# Shaping a minibinder for a Bacteroidales acyl-CoA thioesterase

The target is an acyl-CoA thioesterase from Bacteroidales, possibly one domain of the full protein.

Target sequence: MSKTLNSSLHDFKHRSPIQIRFNDIDQLSHVTNSVYQQYFDLGRLNYFTDVFEEQMDWESKGLILASITINYLKPIKMWDKIEVLSRIVEIGNKSLRMEQKIMNHSMNSIAAESQCVMVCYSNSLGETIKIPENWQKRIIAFENSVKLRVKI

Our starting point is a 69-residue minibinder: MSEEERFVADRVRYYLRFAGVRPLSDEELLQLFGGPFDVSQDGNTLTYSQSEENMRAFFRALRRLKERQ

The binder lays its strand 2 alongside a target strand, with backbone hydrogen bonds running from binder N44, L46, Y48 and Q50 to target Y72, I70, I68 and A66. Helix 1 lies on one side, where binder R11 forms a salt bridge with target D41 and binder Y15 and F18 meet target W58. On the other, helix 3 covers target I64 and Y121, and its E52 hydrogen-bonds to target T128.

All structures and outcomes here come from a structural model, so they are plausible predictions that no experiment has checked. Each step makes substitutions in the binder and is compared with the reference, the best design up to that point.

## The paired strand and its flanks

Step 1 combines N44L and E52Y, and the result is a far poorer predicted binder. Originally, binder N44 pairs with target Y72 and binder E52 bonds to target T128. The model cannot place the variant reliably, so there are no new contacts to interpret.

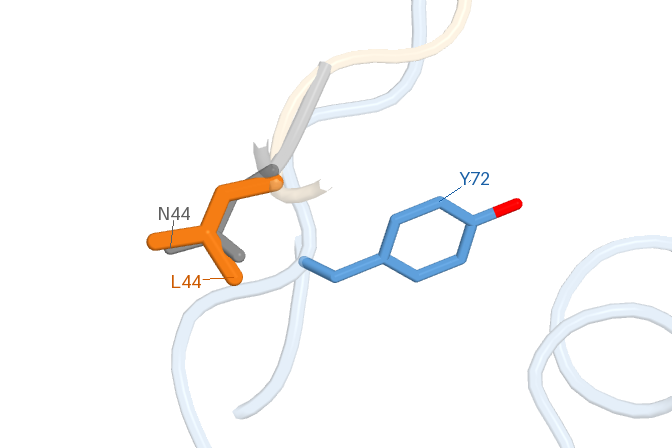
Binder N44L beside target Y72, with the old side chain in gray, the new one in orange and the target in blue. These views use one predicted model apiece and draw its polar contacts as dashes; the discussion ignores those that don't recur across predictions.

Step 2, Q41E with E52A, is expected to be a much weaker binder. Binder Q41 only grazes the target, and glutamate makes no lasting contact there. Alanine at 52 cannot keep the hydrogen bond to target T128, a plausible cost, though contacts also vanish at binder Y14, F18 and Y48.

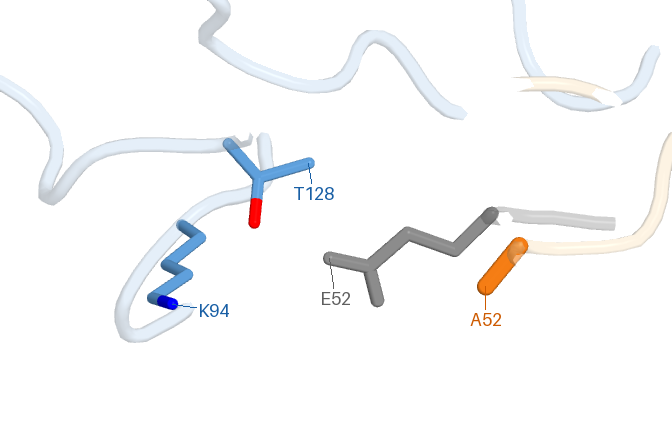
Binder E52A with target K94 and T128.

In step 3, D10E and M55F leave the score about level. Either acid at binder position 10 only skims the target. Phenylalanine at 55 keeps methionine's contacts with target I64 and A66 and adds L65 and V119, so there appears to be room for a ring, without clear benefit.

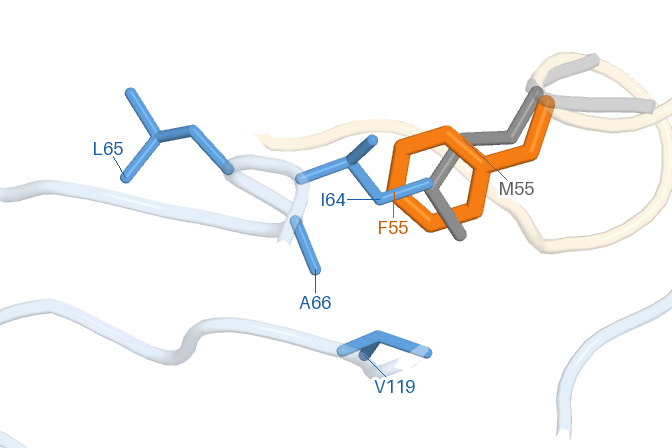
Binder M55F among target I64, L65, A66 and V119.

Y14H and T47W make step 4 far inferior by the score. Binder Y14 starts against target D41, while binder T47 lightly brushes target I68 and T69. No dependable pose emerges afterwards, leaving it unclear whether the smaller ring at 14 or the bulk at 47 matters more. The starting design remains the reference.

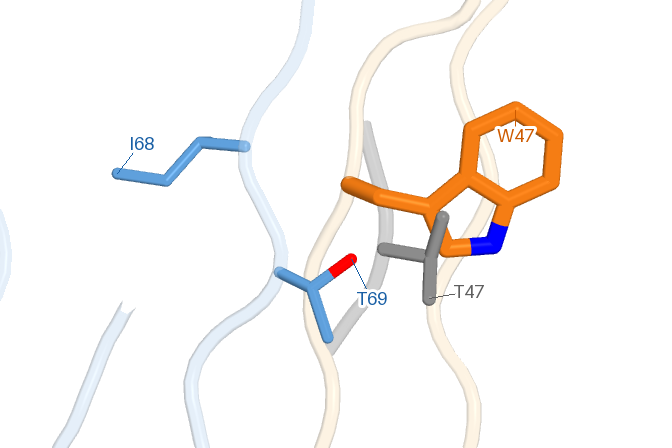
Binder T47W near target I68 and T69.

## Around target W58 and A66

Step 5 brings F18M and Q50I, giving a much better predicted binder that becomes the reference. In helix 1, methionine keeps phenylalanine's contact with target W58 but gives up target L45. Isoleucine at 50 drops glutamine's hydrogen bond to the target L65 backbone, keeps the pairing with target A66 and nestles against that residue.

A branched, nonpolar side chain suits both a strand and an alanine neighbour, which may explain the gain, although neither substitution is tested alone. Binder F7 and T47 also gain contacts with the target strand.

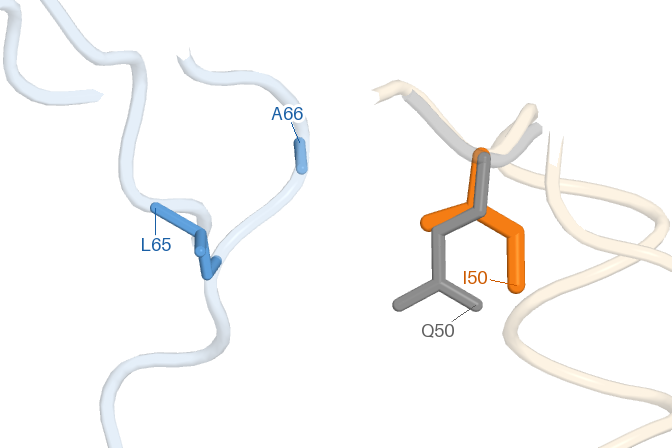
Binder Q50I next to target L65 and A66.

With Y14F, A19L and Y48M, step 6 is superior by the score, and all three carry forward. Where binder Y14 now hardly reaches target D41, phenylalanine lies against target D41, L45 and W58. Leucine at 19 reaches target W58, E59 and N123, where alanine made no regular contact. Methionine at 48 stays paired with and pressed against target I68, but loses tyrosine's contacts with target L65 and S67. Fuller nonpolar coverage of target W58 may outweigh that loss.

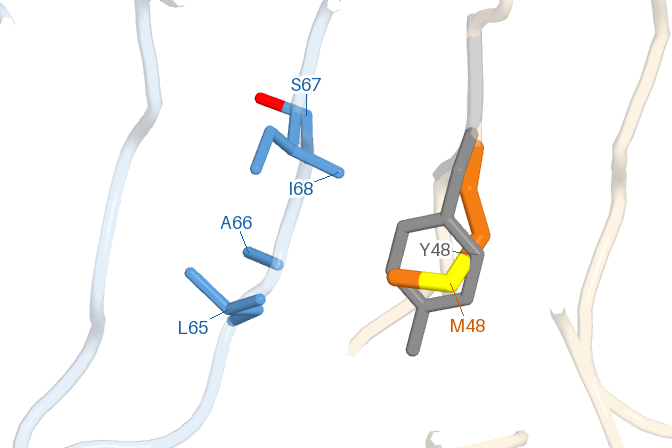
Binder Y48M along target L65, A66, S67 and I68.

## Along helix 1

Step 7, F7L plus N44T, is expected to be a weaker binder. Binder F7 spans target Q37, I68 and I70, whereas leucine rests on target S34 and retains only the backbone hydrogen bond to Q37. Threonine at 44 stays paired with target Y72 and adds side-chain contact. The likely cost is losing the ring's reach to the two isoleucines.

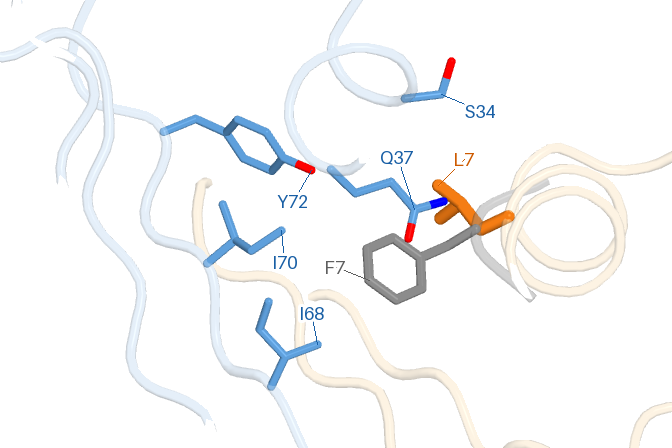
Binder F7L with target S34, Q37, I68 and I70.

Step 8 pairs F7L with N44D and is far inferior by the score. Leucine again leaves the target isoleucines, and this time the bond to target Q37 goes too. Aspartate keeps the pairing with target Y72 and leans against it. Only position 44 differs from step 7, so aspartate seems less suitable than threonine in this background.

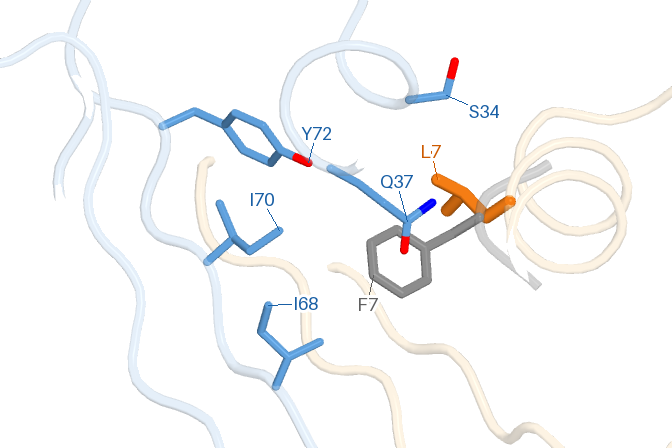
Binder F7L, from the N44D variant, near target Q37, I68 and I70.

For step 9, E3D and R6E give a comparable predicted binder. The shorter acid at 3 loses a faint contact with target N33. Glutamate at 6 touches target S34, as arginine did, and adds a hydrogen bond. This end of the helix seems to tolerate even a charge reversal.

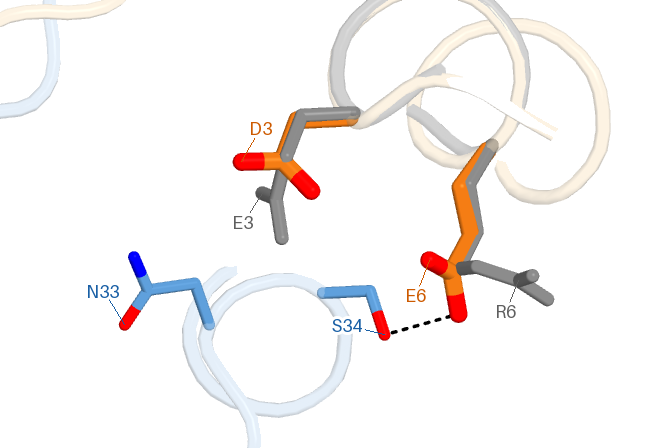
Binder R6E and E3D facing target N33 and S34.

A poorer predicted binder comes from step 10, F14L with M18L. Leucine at 18 still meets target W58, but leucine at 14 loses the ring's contacts with target L45 and W58 and scarcely reaches D41. Binder Y15 and L19 also part from target W58, suggesting that the whole cluster loosens. The step 6 design is still the reference.

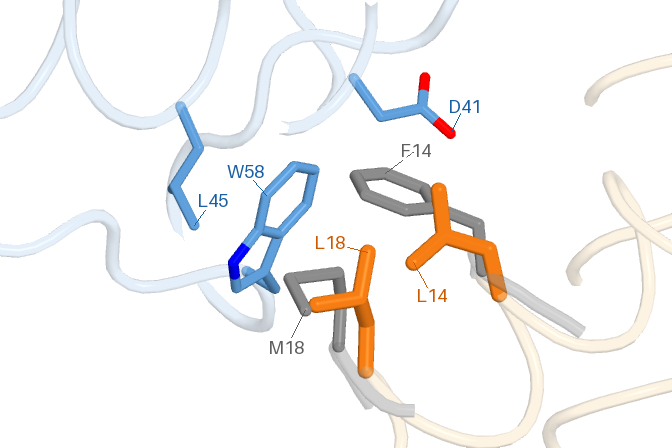
Binder F14L and M18L with target D41, L45 and W58.

## The binder's body and strand 2

Step 11 introduces L16M and P36L, is expected to be a stronger binder, and takes over as the reference. Neither position holds a contact with the target before or after, so the interface does not explain the result. Replacing proline in helix 2 might ease the binder's own fold, but that is conjecture.

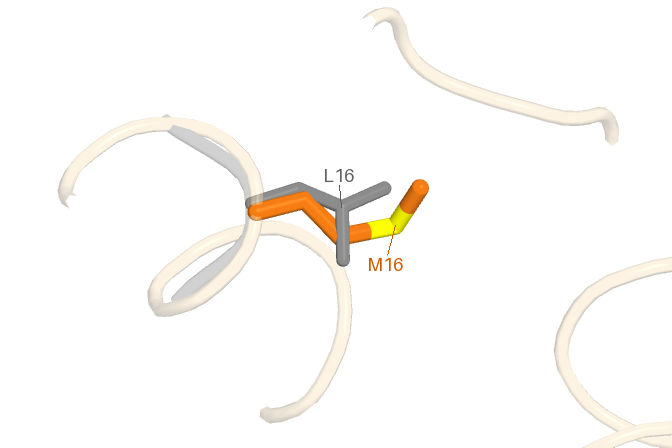
Binder L16M, with no target residue close enough to show.

Step 12 tries L46Y and F59W and is inferior by the score. Tyrosine at 46 keeps the backbone pairing with target I70 and adds contact with target Y72. Tryptophan at 59 keeps target I64 and Y121 and extends to N123, while binder L19 loses touch with N123. The larger ring may be crowding its neighbour.

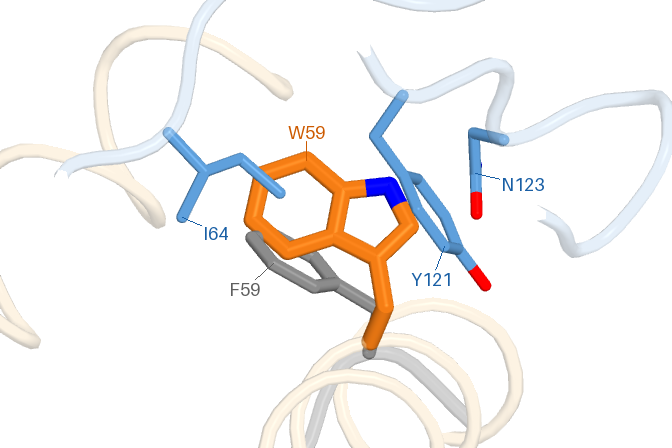
Binder F59W against target I64, Y121 and N123.

L46I and A61I, in step 13, hardly move the score. Isoleucine at 46 preserves the backbone pairing and adds side-chain contact with target I70 and Y72, while binder position 61 stays clear of the target. The extra contact brings no evident gain.

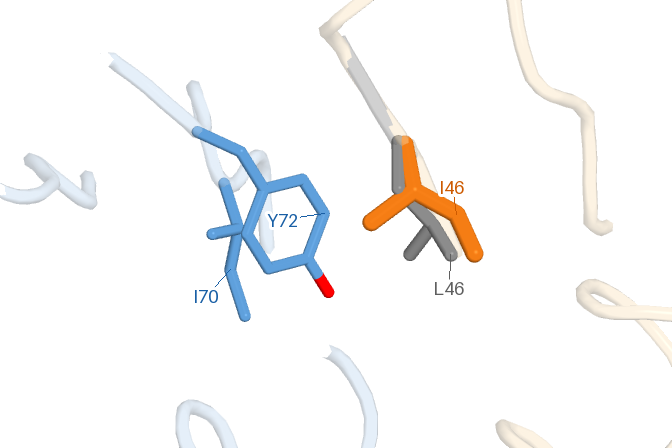
Binder L46I beside target I70 and Y72.

## Across target I64 to I70

Step 14 joins F7W, Y15L and E52L, yielding a poorer predicted binder. Tryptophan at 7 preserves phenylalanine's contacts. Leucine at 15, however, loses target W58 and the hydrogen bond to the target L65 backbone, and leucine at 52 cannot bond to target T128. These two losses are the likelier causes.

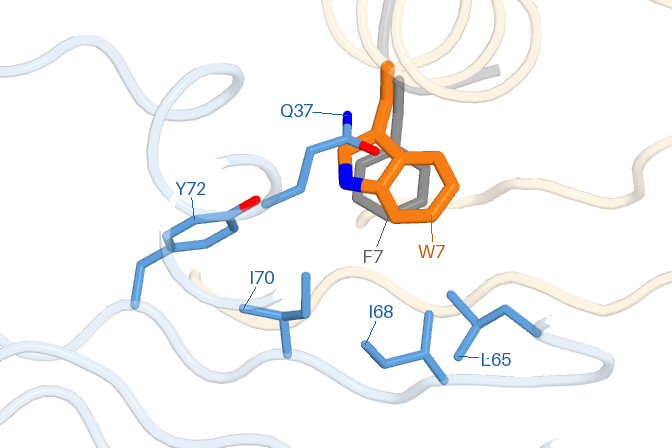
Binder F7W near target Q37, I68 and I70.

With E3Q, T47E and I50N, step 15 is expected to be a far weaker binder. Glutamine at 3 loses a marginal contact with target N33, and glutamate at 47 meets target S67 instead of T69. Asparagine at 50 loses both the pairing and the side-chain contact with target A66. Asparagine favors strands less than isoleucine does, so this end of the pairing may be coming undone.

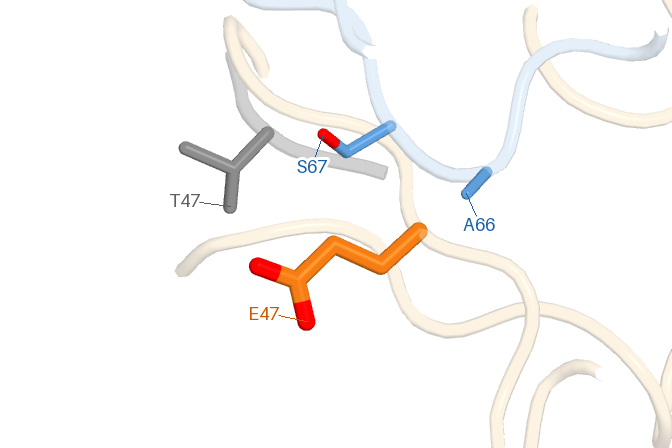
Binder T47E near target A66 and S67, with the old binder overlaid on the new pose.

The step 16 trio, D10N, Y15F and F59Y, is inferior by the score. Binder position 10 stays peripheral. Phenylalanine at 15 still covers target W58 and I64 but lacks the hydroxyl that bonds to the target L65 backbone. Tyrosine at 59 extends to target N123, and binder R63 loses a hydrogen bond there. Both ring changes echo earlier setbacks, though neither is isolated.

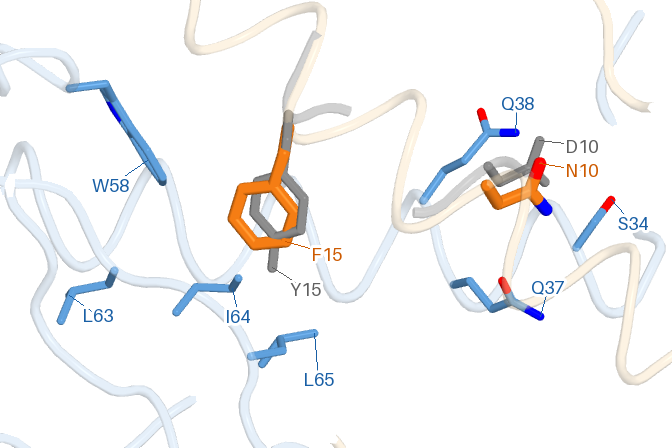
Binder Y15F and D10N with target Q37, W58, I64 and L65.

## The rim near target N123 and Y72

Step 17, T45S with R63Y, is an equivalent predicted binder. Serine keeps threonine's hydrogen bond to target N71. Tyrosine at 63 trades arginine's bonds to target N123 for one to the target E59 backbone, and lies against target W58, E59 and N123. Binder L19 loses the latter two, so gains and losses may cancel.

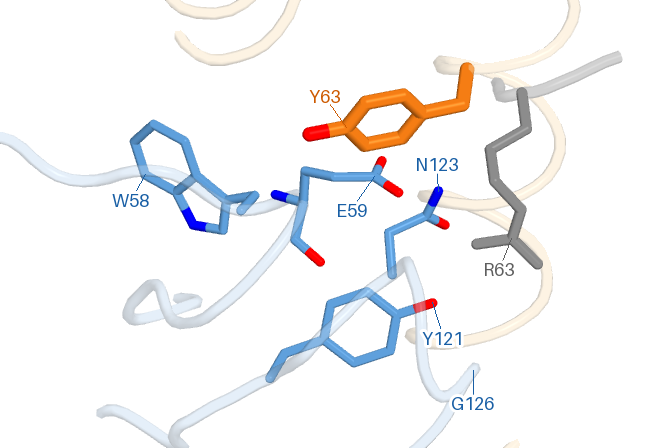
Binder R63Y among target W58, E59 and N123.

Step 18 combines R6E and L46I, and the score stays much the same. Glutamate at 6 touches target S34 more lightly than arginine, while isoleucine at 46 keeps the pairing and adds contact with target Y72. Both positions again look tolerant.

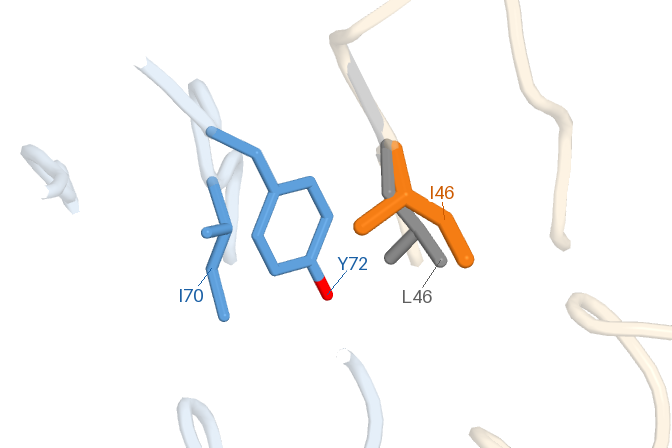
Binder L46I, from the R6E variant, with target I70 and Y72.

In step 19, V39A, Q41M and R60K are expected to bind about as well as the reference. Binder positions 39 and 60 remain out of contact. Methionine at 41 settles against target Y72, which glutamine only grazed, to no apparent advantage.

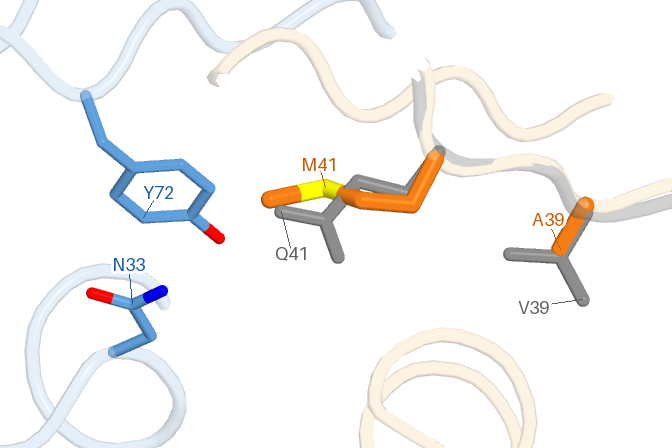
Binder Q41M and V39A, with target N33 and Y72.

## The whole interface

The best design is that of step 11, carrying Y14F, L16M, F18M, A19L, P36L, Y48M and Q50I. It is a far better predicted binder than the start, and its interface is modelled with confidence.

Its sequence: MSEEERFVADRVRFYMRMLGVRPLSDEELLQLFGGLFDVSQDGNTLTMSISEENMRAFFRALRRLKERQ

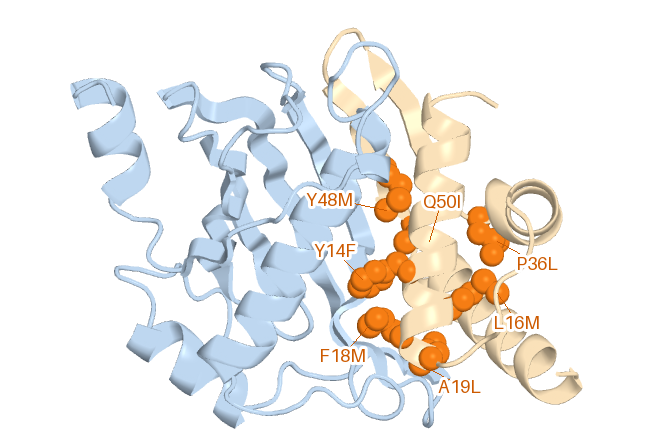
The complete complex, with the target pale blue, the binder pale orange and side chains changed from the start as orange spheres.

Because substitutions come in groups, advice on single positions is inference. The predictions favor a binder strand paired from target A66 to Y72, with a branched, nonpolar residue at binder position 50 and a small hydroxyl-bearing one at 45 for target N71. In helix 1, they favor a ring at 7 reaching target I68 and I70, and binder F14, M18 and L19 gathered around target W58. Binder Y15 supplies both a ring and a hydroxyl for the target L65 backbone. Binder R11 keeps its salt bridge to target D41, though no alternative is tried.

In helix 3, they favor glutamate at 52 for target T128, and methionine or phenylalanine at 55 with phenylalanine at 59 over target I64. They lean against leucine at binder position 7 or 14, aspartate at 44, asparagine at 50, larger side chains at 59, and removing the hydrogen-bonding groups at 15 or 52. Extra contact with target Y72 shows no predicted benefit.